Designing an antibody against a lipoprotein

The surface covered by this antibody Fv lay on a protein known here simply as Lipoprotein. It took in several strands, nearby loops and the C-terminal tail, and mixed hydrophobic side chains with charged ones. Nothing here was measured: every structure and every outcome was a computed prediction.

Target sequence: MRWSFFGLVGLMSLSAAAPMASAAEDYAVLIISRERLEVPTNCEIGLYIQDQLAGRLFQEQSTSFNLPAGNVSLRLKLLPGQSPGCLPGLLAPPAQNITLKVGDVRKLRIAQGPEGMYLKPAALEY

Starting design: VH: QVQLVQSGAEVKKPGSSVKVSCKASGGSFSNKIIHWVRQAPGQGLEWMGEILPRSGRTDYNQRFKGRVTITADESTSTAYMELSSLRSEDTAVYYCARNEGPETDLAFDIWGQGTLVTVSS VL: DIVMTQTPLSLSVTPGQPASISCRSSQSVLFSNIVNLLHWYLQKPGQSPQLLIYEASNRFSGVPDRFSGSGSGTDFTLKISRVEAEDVGVYYCMQSLEKPYTFGQGTKLEIK

This is the structural model for those sequences.
């Protein structure tokens, strides 16, 4: 498997290929969840990993990513064009950095704070 | 609102085992992690471990290495903590705890009433 | 393990006066420069612990506004602006950034 040529599955016009880990044991698993009504907008929330759009989340959705170990930059933005009034938020929260180790399984939950959306640690529920 | 109701006090001899129950009533059970915390007389709180009832996944404080077993029964909405090879220093009140809402996901906003386990020689 | 250290271990307060309790962690409990996974509990005499403050500064539902939490990283403070008789008990801080979750040794609050 040539991981350097692996494209990111998603929106073709907005997607950039994220590097896939070589060999199954060389990665961490990151799980991102959007819980019901914690962030009550009808808009999709875009998850940016290393400044690239990696996923889109509606209410009650979760998605997972296999990522290389190391520092990972995460950012959340509202995505345009899905519903009326879905403009990128007035407050773009700063990127959050986390450090992943090989074999980590990390769950983060989207939450709403005074300065906008952010990610916080969550219990694994499977 | 969920309540956690624990089994009654127990008196045990050194070397035996105890199994404390924690029943959730008035709400969901299977998708919330149940934690166990103990408090020796006149001492502070000590986290023992946790279980997610739906999967049976557990994590333990290594201080109890091999002596603690946490289980759950979805059909009765009941979690169990079993402590084996009891010693006098295991005399404590044992609590179960969990969160209710997602904002307190890694905190404990619901506690059982506690179960006193006395280990006497 | 992350060690949580509370000071003072005991305090006596005249009713209506403020109280302040410190909690220090051996490592930062700040997740991603945004969220402090530091919580405060009160155990009243003969009762189970009850949550007061979660994530350093958020009052839990039903907690009077005379309770406040502050701090970040390794240093945290619980304040009671005007101590009342019902505030008697032992206060604990807890971190949940990494397992095992750990508590401070407790601070006993008494009324003078």
């Amino acid at each position: 498997m040539r991981w350097s040529f692996f494209g990111l599955v998603g929106l073709m016009s907005l997607s950039a290929a994220a590097p896939m880990a070589s060999a199954a044991e060389d990665y961490a698993v990151l799980i991102i969840s959007r819980e019901r009504l914690e962030v009550p907008t009808n808009c999709e929330i875009g998850l940016y990993i290393q400044d690239q759009l990696a996923g889109r989340l509606f209410q009650e959705q979760s998605t997972s990513f296999n990522l290389p170990a190391g520092n990972v930059s995460l950012r959340l933005k509202l995505l345009p064009g899905q519903s009326p009034g879905c403009l990128p938020g007035l407050l773009a929260p700063p990127a959050q950095n986390i450090t992943l180790k090989v074999g980590d399984v990390r769950k983060l939950r989207i939450a709403q704070g005074p300065e906008g959306m952010y990610l916080k640690p969550a219990a694994l529920e499977y | 609102q969920v309540q956690l109701v624990q089994s009654g006090a127990e008196v045990k001899k050194p070397g035996s085992s105890v199994k404390v129950s924690c029943k959730a009533s008035g709400g969901s059970f299977s998708n919330k992690i149940i934690h166990w915390v103990r408090q020796a007389p006149g001492q502070g709180l000590e986290w023992m471990g946790e279980i997610l009832p739906r999967s049976g996944r557990t994590d333990y404080n290594q201080r109890f290495k091999g002596r603690v077993t946490i289980t759950a029964d979805e059909s009765t909405s009941t979690a169990y903590m079993e402590l084996s090879s009891l010693r006098s220093e295991d005399t404590a009140v044992y609590y179960c705890a969990r969160n209710e809402g997602p904002e307190t996901d890694l905190a404990f906003d619901i506690w059982g009433q506690g179960t006193l386990v006395t280990v006497s020689s | 393990d992350i060690v949580m250290t509370q000071t003072p271990l005991s305090l006596s307060v005249t009713p209506g006066q403020p109280a302040s309790i410190s909690c220090r962690s051996s490592q930062s409990v700040l997740f991603s420069n945004i969220v402090n996974l530091l919580h405060w509990y009160l155990q009243k005499p003969g009762q189970s612990p009850q949550l007061l403050i979660y994530e350093a500064s958020n009052r839990f539902s039903g907690v009077p506004d005379r309770f406040s939490g502050s701090g970040s990283g390794t240093d945290f403070t619980l304040k009671i602006s005007r101590v009342e008789a019902e505030d008697v008990g032992v206060y604990y801080c807890m971190q949940s950034l990494e397992k095992p979750y750990t508590f401070g040794q407790g601070t006993k609050l008494e009324i003078k």

Antibody residues carry HC for the heavy chain or LC for the light chain, and residues without a prefix belong to the target. Numbering runs sequentially along each chain. Each step edited the best design so far, called the working design, and only steps that improved on it were carried forward.

Step 1 was LC Phe31→Leu, in CDR-L1, where the ring had rested against Ile98, Leu108, Lys120 and Pro121. Modelled with the target, the variant seemed a weaker binder. It could not be placed reliably, and leucine probably lacked the broad, flat face needed to span this patch.

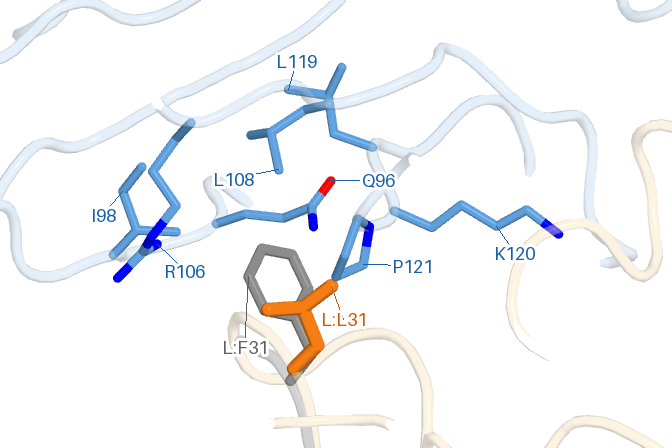
LC Phe31→Leu is laid onto the earlier pose near Ile98, Leu108 and Pro121, with the old side chain gray, the new one orange and target residues blue. The close-ups each come from a single predicted structure, whose polar contacts are dashed; only those that persist from model to model count as bonds in the text.

Step 2 was HC Arg57→Lys + LC Ile34→Leu. The arginine, in CDR-H2, had grazed Leu124 and Tyr126, while the isoleucine, in CDR-L1, lay against Gln96 and Tyr118. The pair left the predicted hold looser than the working design's. No dependable pose emerged to show which of these conservative edits was responsible.

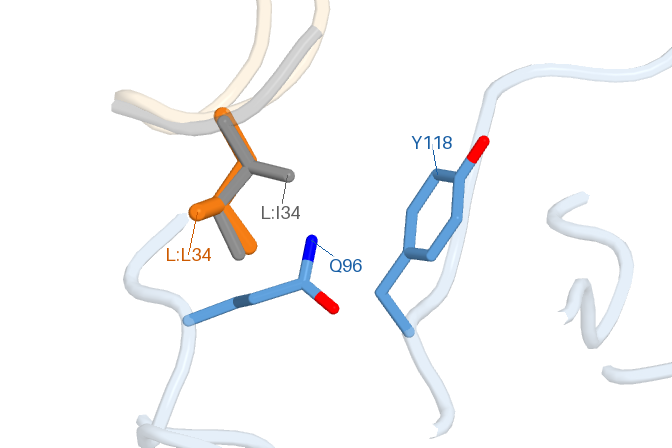
LC Ile34→Leu is shown beside Gln96 and Tyr118.

Step 3 was LC Ser32→Gln + LC Glu55→Gln. The serine had hydrogen-bonded to the backbone of Asn97, and the glutamate, in CDR-L2, had formed a salt bridge with Lys120. I read the prediction as a loss for binding. The pose was uncertain; removing the charge opposite Lys120 was a plausible cause, but so was crowding by the longer side chain at LC 32.

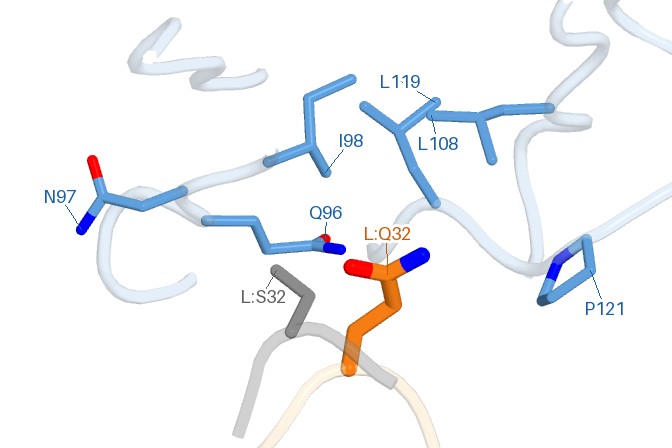
LC Ser32→Gln is shown with Gln96, Asn97 and Ile98.

Step 4 was HC Ser55→Ile, at a CDR-H2 position that had only brushed Tyr126. Predicted affinity came out about level. Isoleucine did settle against Tyr126, but the added contact apparently earned little.

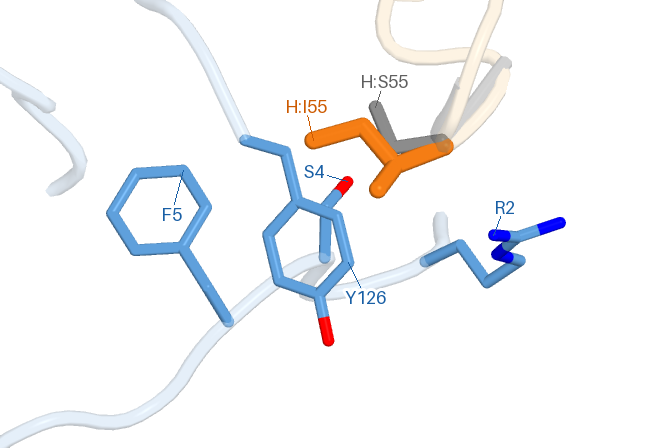
HC Ser55→Ile is shown near Phe5 and Tyr126, with the old binder laid onto the new pose.

Step 5 was HC Glu103→Lys, in CDR-H3, where the glutamate's backbone had hydrogen-bonded to Lys120. The computed effect on binding was favorable, and this became the working design. The lysine only skimmed Arg109 and Lys120, and HC Asp105 lost its hydrogen bond to the backbone of Ala123. These contacts did not explain the gain, least of all with a positive charge placed near other positive charges.

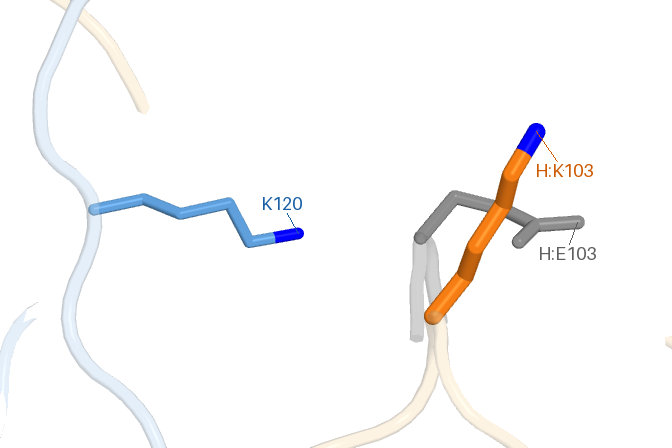
HC Glu103→Lys is shown beside Lys120.

Step 6 was HC Arg54→Phe + LC Phe31→Val. The arginine had leaned on Tyr126, and the light-chain ring had covered Ile98, Leu108, Lys120 and Pro121. In the model, this variant seemed a far weaker binder. It had no trustworthy pose. As in step 1, a smaller side chain may have left the patch poorly covered, though the HC edit could have contributed.

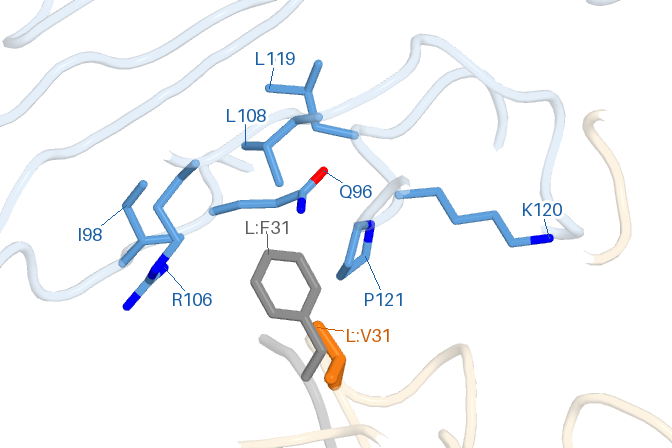
LC Phe31→Val is shown with Ile98, Leu108, Lys120 and Pro121.

Step 7 was LC Ser32→Thr + LC Ile34→Leu. The serine by then touched and hydrogen-bonded to Gln96, and the isoleucine still met Gln96 and Tyr118. The edits left the predicted hold about as it was. Both replacements kept those contacts, presumably because the hydroxyl and the hydrophobic bulk survived. That shifted suspicion for step 2 toward HC Arg57→Lys.

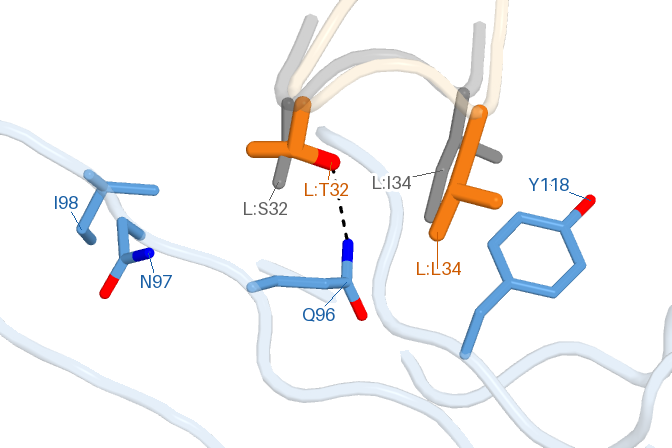
LC Ser32→Thr + LC Ile34→Leu is shown with Gln96, Asn97 and Tyr118.

Step 8 was HC Ser55→Tyr + LC Ser32→Thr. The first serine had scarcely reached Tyr126, and the second had bonded to Gln96. As I read it, this was a predicted gain for binding, and both edits were kept. The new tyrosine packed against Tyr126, HC Arg54 ceased to, and the threonine preserved the bond to Gln96. Aromatic packing was a tempting explanation, but the step isolated neither edit.

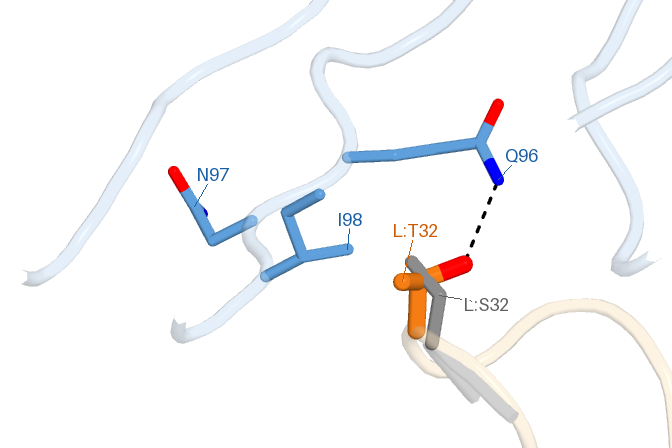
LC Ser32→Thr is shown with Gln96, Asn97 and Ile98.

Step 9 was HC Arg57→Lys + HC Leu106→Tyr. The arginine had been touching Leu124 and bonding to its backbone, while the leucine, in CDR-H3, sat on Pro121, Ala122 and Ala123. Predicted affinity fell steeply. No reliable pose was found. Tyrosine may have been too bulky for that close-lying stretch, and lysine may have been a poor substitute for arginine's hydrogen-bonding group.

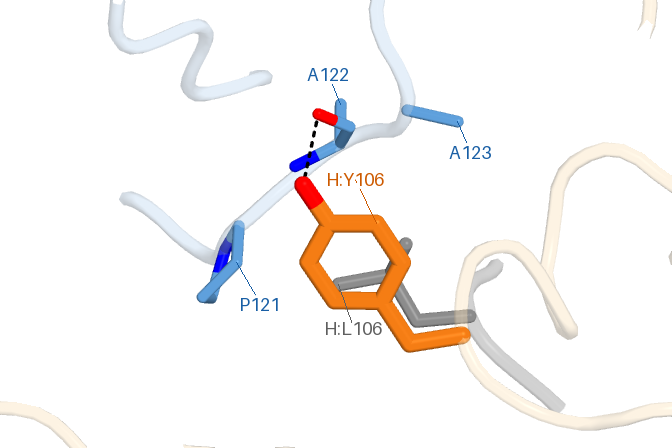
HC Leu106→Tyr is shown against Pro121, Ala122 and Ala123.

Step 10 was HC Tyr55→Ser, removing the ring that lay on Tyr126. The computed call on binding was neutral, so the working design kept tyrosine. Serine made no lasting contact, but HC Leu52 picked up Leu124 and HC Arg57 picked up Val105, perhaps in compensation. This argued against crediting step 8 to the tyrosine alone.

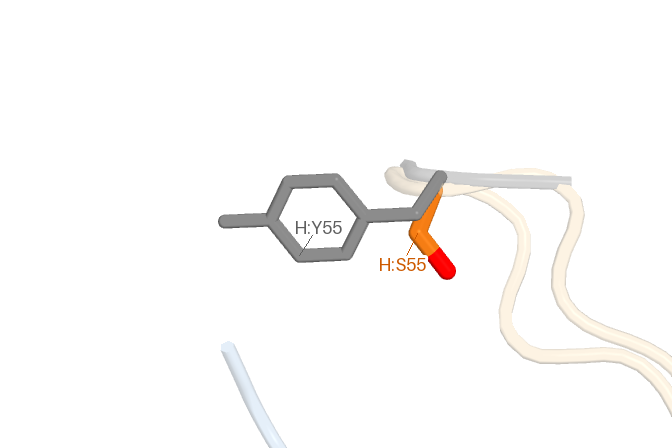
HC Tyr55→Ser is shown with the old binder laid onto the new pose and no target residue close enough to draw.

Step 11 was LC Leu37→Gly, at a CDR-L1 position that had pressed on Pro121. The modelled variant seemed a much weaker binder. Glycine made no steady contact with the target. This lone edit showed that the leucine mattered, probably by covering the proline ring and perhaps by steadying its own loop.

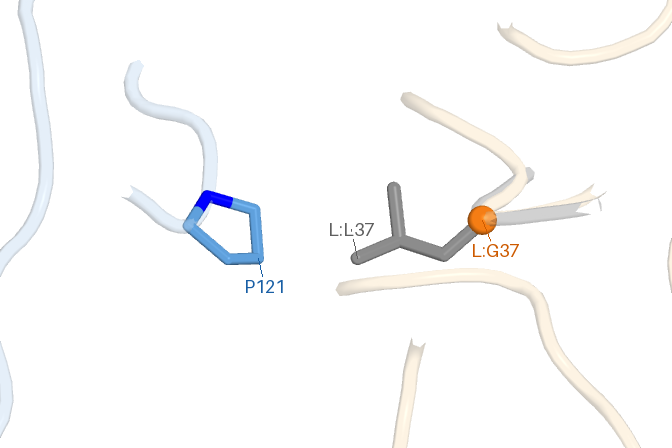
LC Leu37→Gly is shown beside Pro121.

Step 12 was HC Lys32→Arg + LC Thr32→Gly. The lysine, in CDR-H1, had formed a salt bridge with Glu125, and the threonine had packed and bonded against Gln96. Together the edits loosened the predicted hold. Arginine kept the bridge, but glycine offered Gln96 only a backbone hydrogen bond, and HC Leu106 lost touch with Ala123. Reduced packing was a likely cause, though neither edit was tested alone.

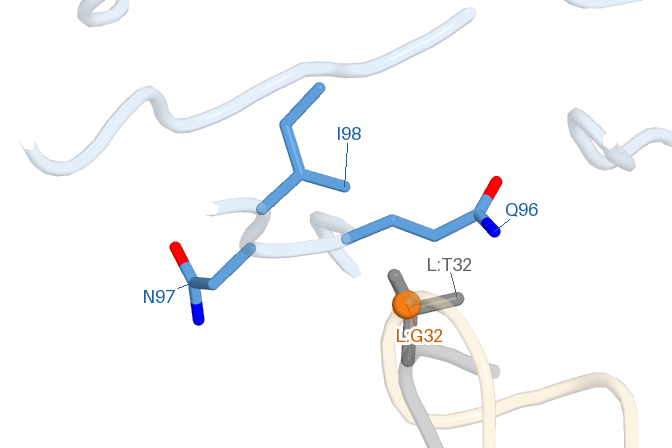
LC Thr32→Gly is shown with Gln96, Asn97 and Ile98.

Step 13 was HC Ser28→Thr + LC Ile34→Val. The serine had no regular partner on the target, and the isoleucine lay on Gln96 and Tyr118. I took the prediction as a non-event for binding. Threonine likewise found no partner and valine kept both, again suggesting that LC 34 accepted various aliphatic side chains.

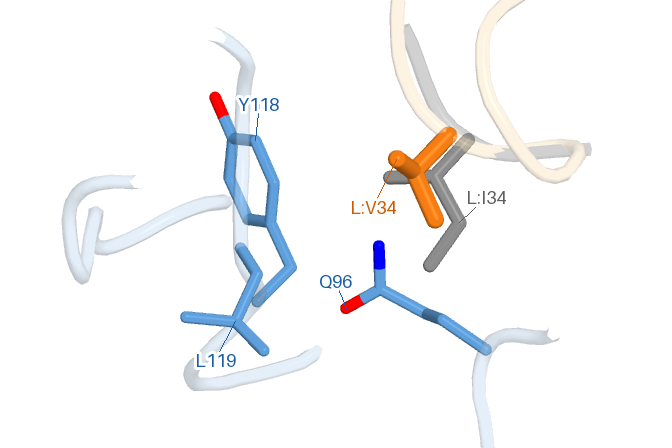
LC Ile34→Val is shown with Gln96, Tyr118 and Leu119.

Step 14 was HC Ser28→Arg + HC Pro102→Lys. The serine had no settled contact, and the proline, in CDR-H3, had lightly touched Glu38, Arg109 and Lys120. Predicted affinity rose, and both edits entered the working design. The arginine found no steady partner and the lysine merely grazed Arg109. Elsewhere, HC Asn31 came to rest on Tyr126, and HC Ile33 and HC Leu52 on Leu124, while HC Lys32 lost its bridge to Glu125 and LC Val35 left Lys120. The benefit may have been indirect, through a different seating of the tail.

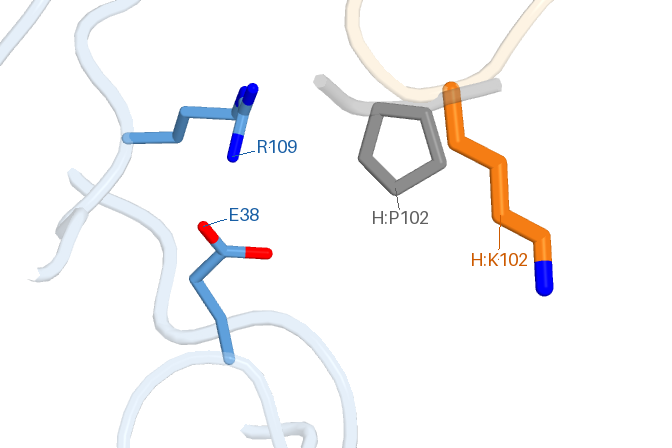
HC Pro102→Lys is shown with Glu38 and Arg109.

Step 15 was HC Lys102→His + HC Asp105→Asn. The lysine had hardly met Arg109, whereas the aspartate had packed on Arg109 and Ala122 and formed salt bridges with Arg109 and Lys120. The computed verdict was favorable, and both edits were carried forward. Histidine lay against Glu35 and Arg109, hydrogen-bonded to Glu38 and Arg109, and also bonded to Arg109 through its backbone. Asparagine gave up the bridges but bonded to Arg109 and stayed on Ala122. HC Ile33 gained a backbone-to-backbone bond with Leu124 and packing on Glu125, and HC Lys32 reached Ala123, while HC Tyr55 left Tyr126 and HC Arg57 left Val105. Hydrogen-bonding groups seemingly suited this patch of mixed charge, though the credit belonged to the pair.

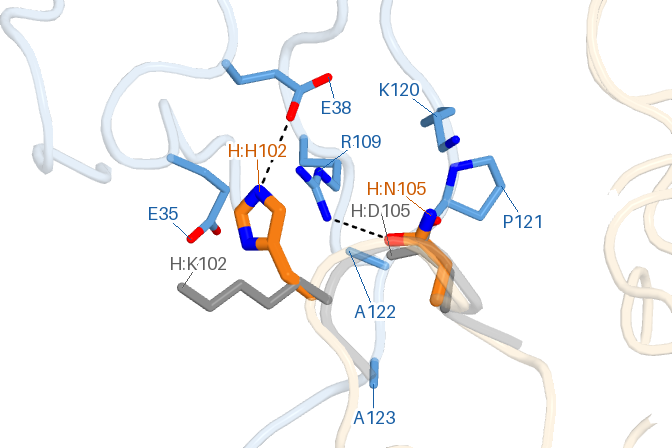
HC Lys102→His + HC Asp105→Asn is shown with Glu35, Glu38, Arg109, Lys120 and Ala122.

Step 16 was HC Tyr55→Arg + HC His102→Asn. The tyrosine had moved onto Val29, Ile31 and Val105, and the histidine engaged Glu35, Glu38 and Arg109. Modelled in the complex, the variant seemed a weaker binder. Asparagine kept the hydrogen bonds but not the packing, and arginine only brushed Tyr126. The backbone pairings of HC Asn31 with Tyr126 and HC Ile33 with Leu124 disappeared, as did the contact of HC Lys32 with Ala123. New contacts with Glu125 and the Leu124 backbone apparently failed to make up for these losses and the missing rings.

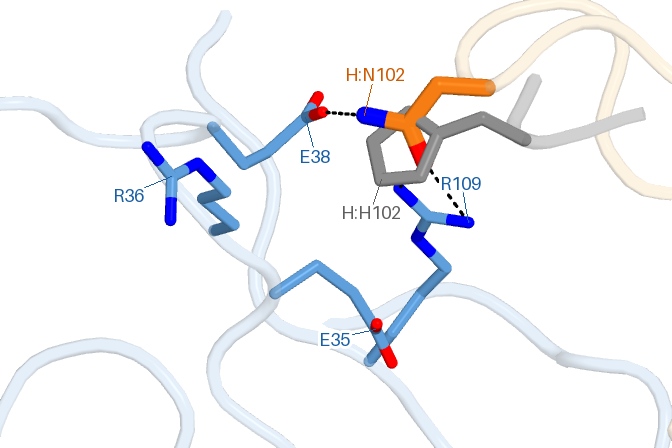
HC His102→Asn is shown with Glu35, Glu38 and Arg109.

The best design overall came from step 15. It carried HC Ser28→Arg + HC Ser55→Tyr + HC Pro102→His + HC Glu103→Lys + HC Asp105→Asn + LC Ser32→Thr, and was predicted to bind far better than the start, with a confidently modelled interface.

Final design: VH: QVQLVQSGAEVKKPGSSVKVSCKASGGRFSNKIIHWVRQAPGQGLEWMGEILPRYGRTDYNQRFKGRVTITADESTSTAYMELSSLRSEDTAVYYCARNEGHKTNLAFDIWGQGTLVTVSS VL: DIVMTQTPLSLSVTPGQPASISCRSSQSVLFTNIVNLLHWYLQKPGQSPQLLIYEASNRFSGVPDRFSGSGSGTDFTLKISRVEAEDVGVYYCMQSLEKPYTFGQGTKLEIK

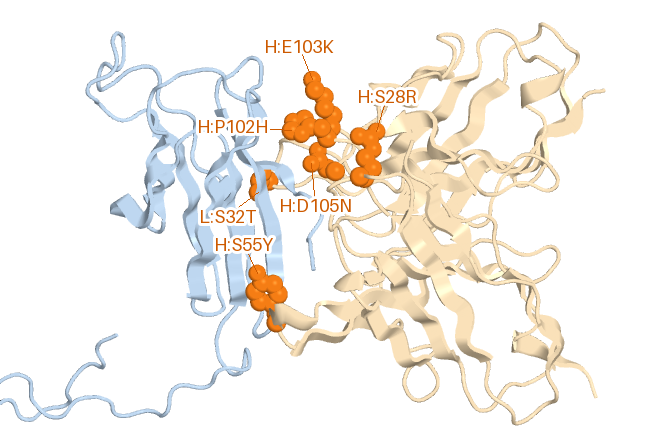
The whole final complex is shown with the target pale blue, the binder pale orange and side chains that differ from the start as orange spheres.

On the strands, the predictions favored hydrophobic cover: an aromatic ring at LC 31 over Ile98, Leu108 and Pro121, leucine at LC 37 on Pro121, and an aliphatic side chain at LC 34 beside Tyr118. Paired edits suggested, less firmly, a small hydroxyl side chain at LC 32 for Gln96 and an acid at LC 55 for Lys120.

Around Glu38 and Arg109, they favored histidine at HC 102 together with asparagine at HC 105, and lysine over glutamate at HC 103 for reasons that stayed unclear. The tail was held by HC Leu106, HC Leu52 and backbone pairing with HC Asn31 and HC Ile33. HC 55 was tolerant early on, although its tyrosine ended on a hydrophobic patch. The clearest things to avoid were shrinking LC Phe31 and stripping the side chain from LC Leu37. Lysine at HC 57, tyrosine at HC 106, glycine or glutamine at LC 32, and loss of the rings at HC 55 and HC 102 were also suspect, but appeared only in combined edits.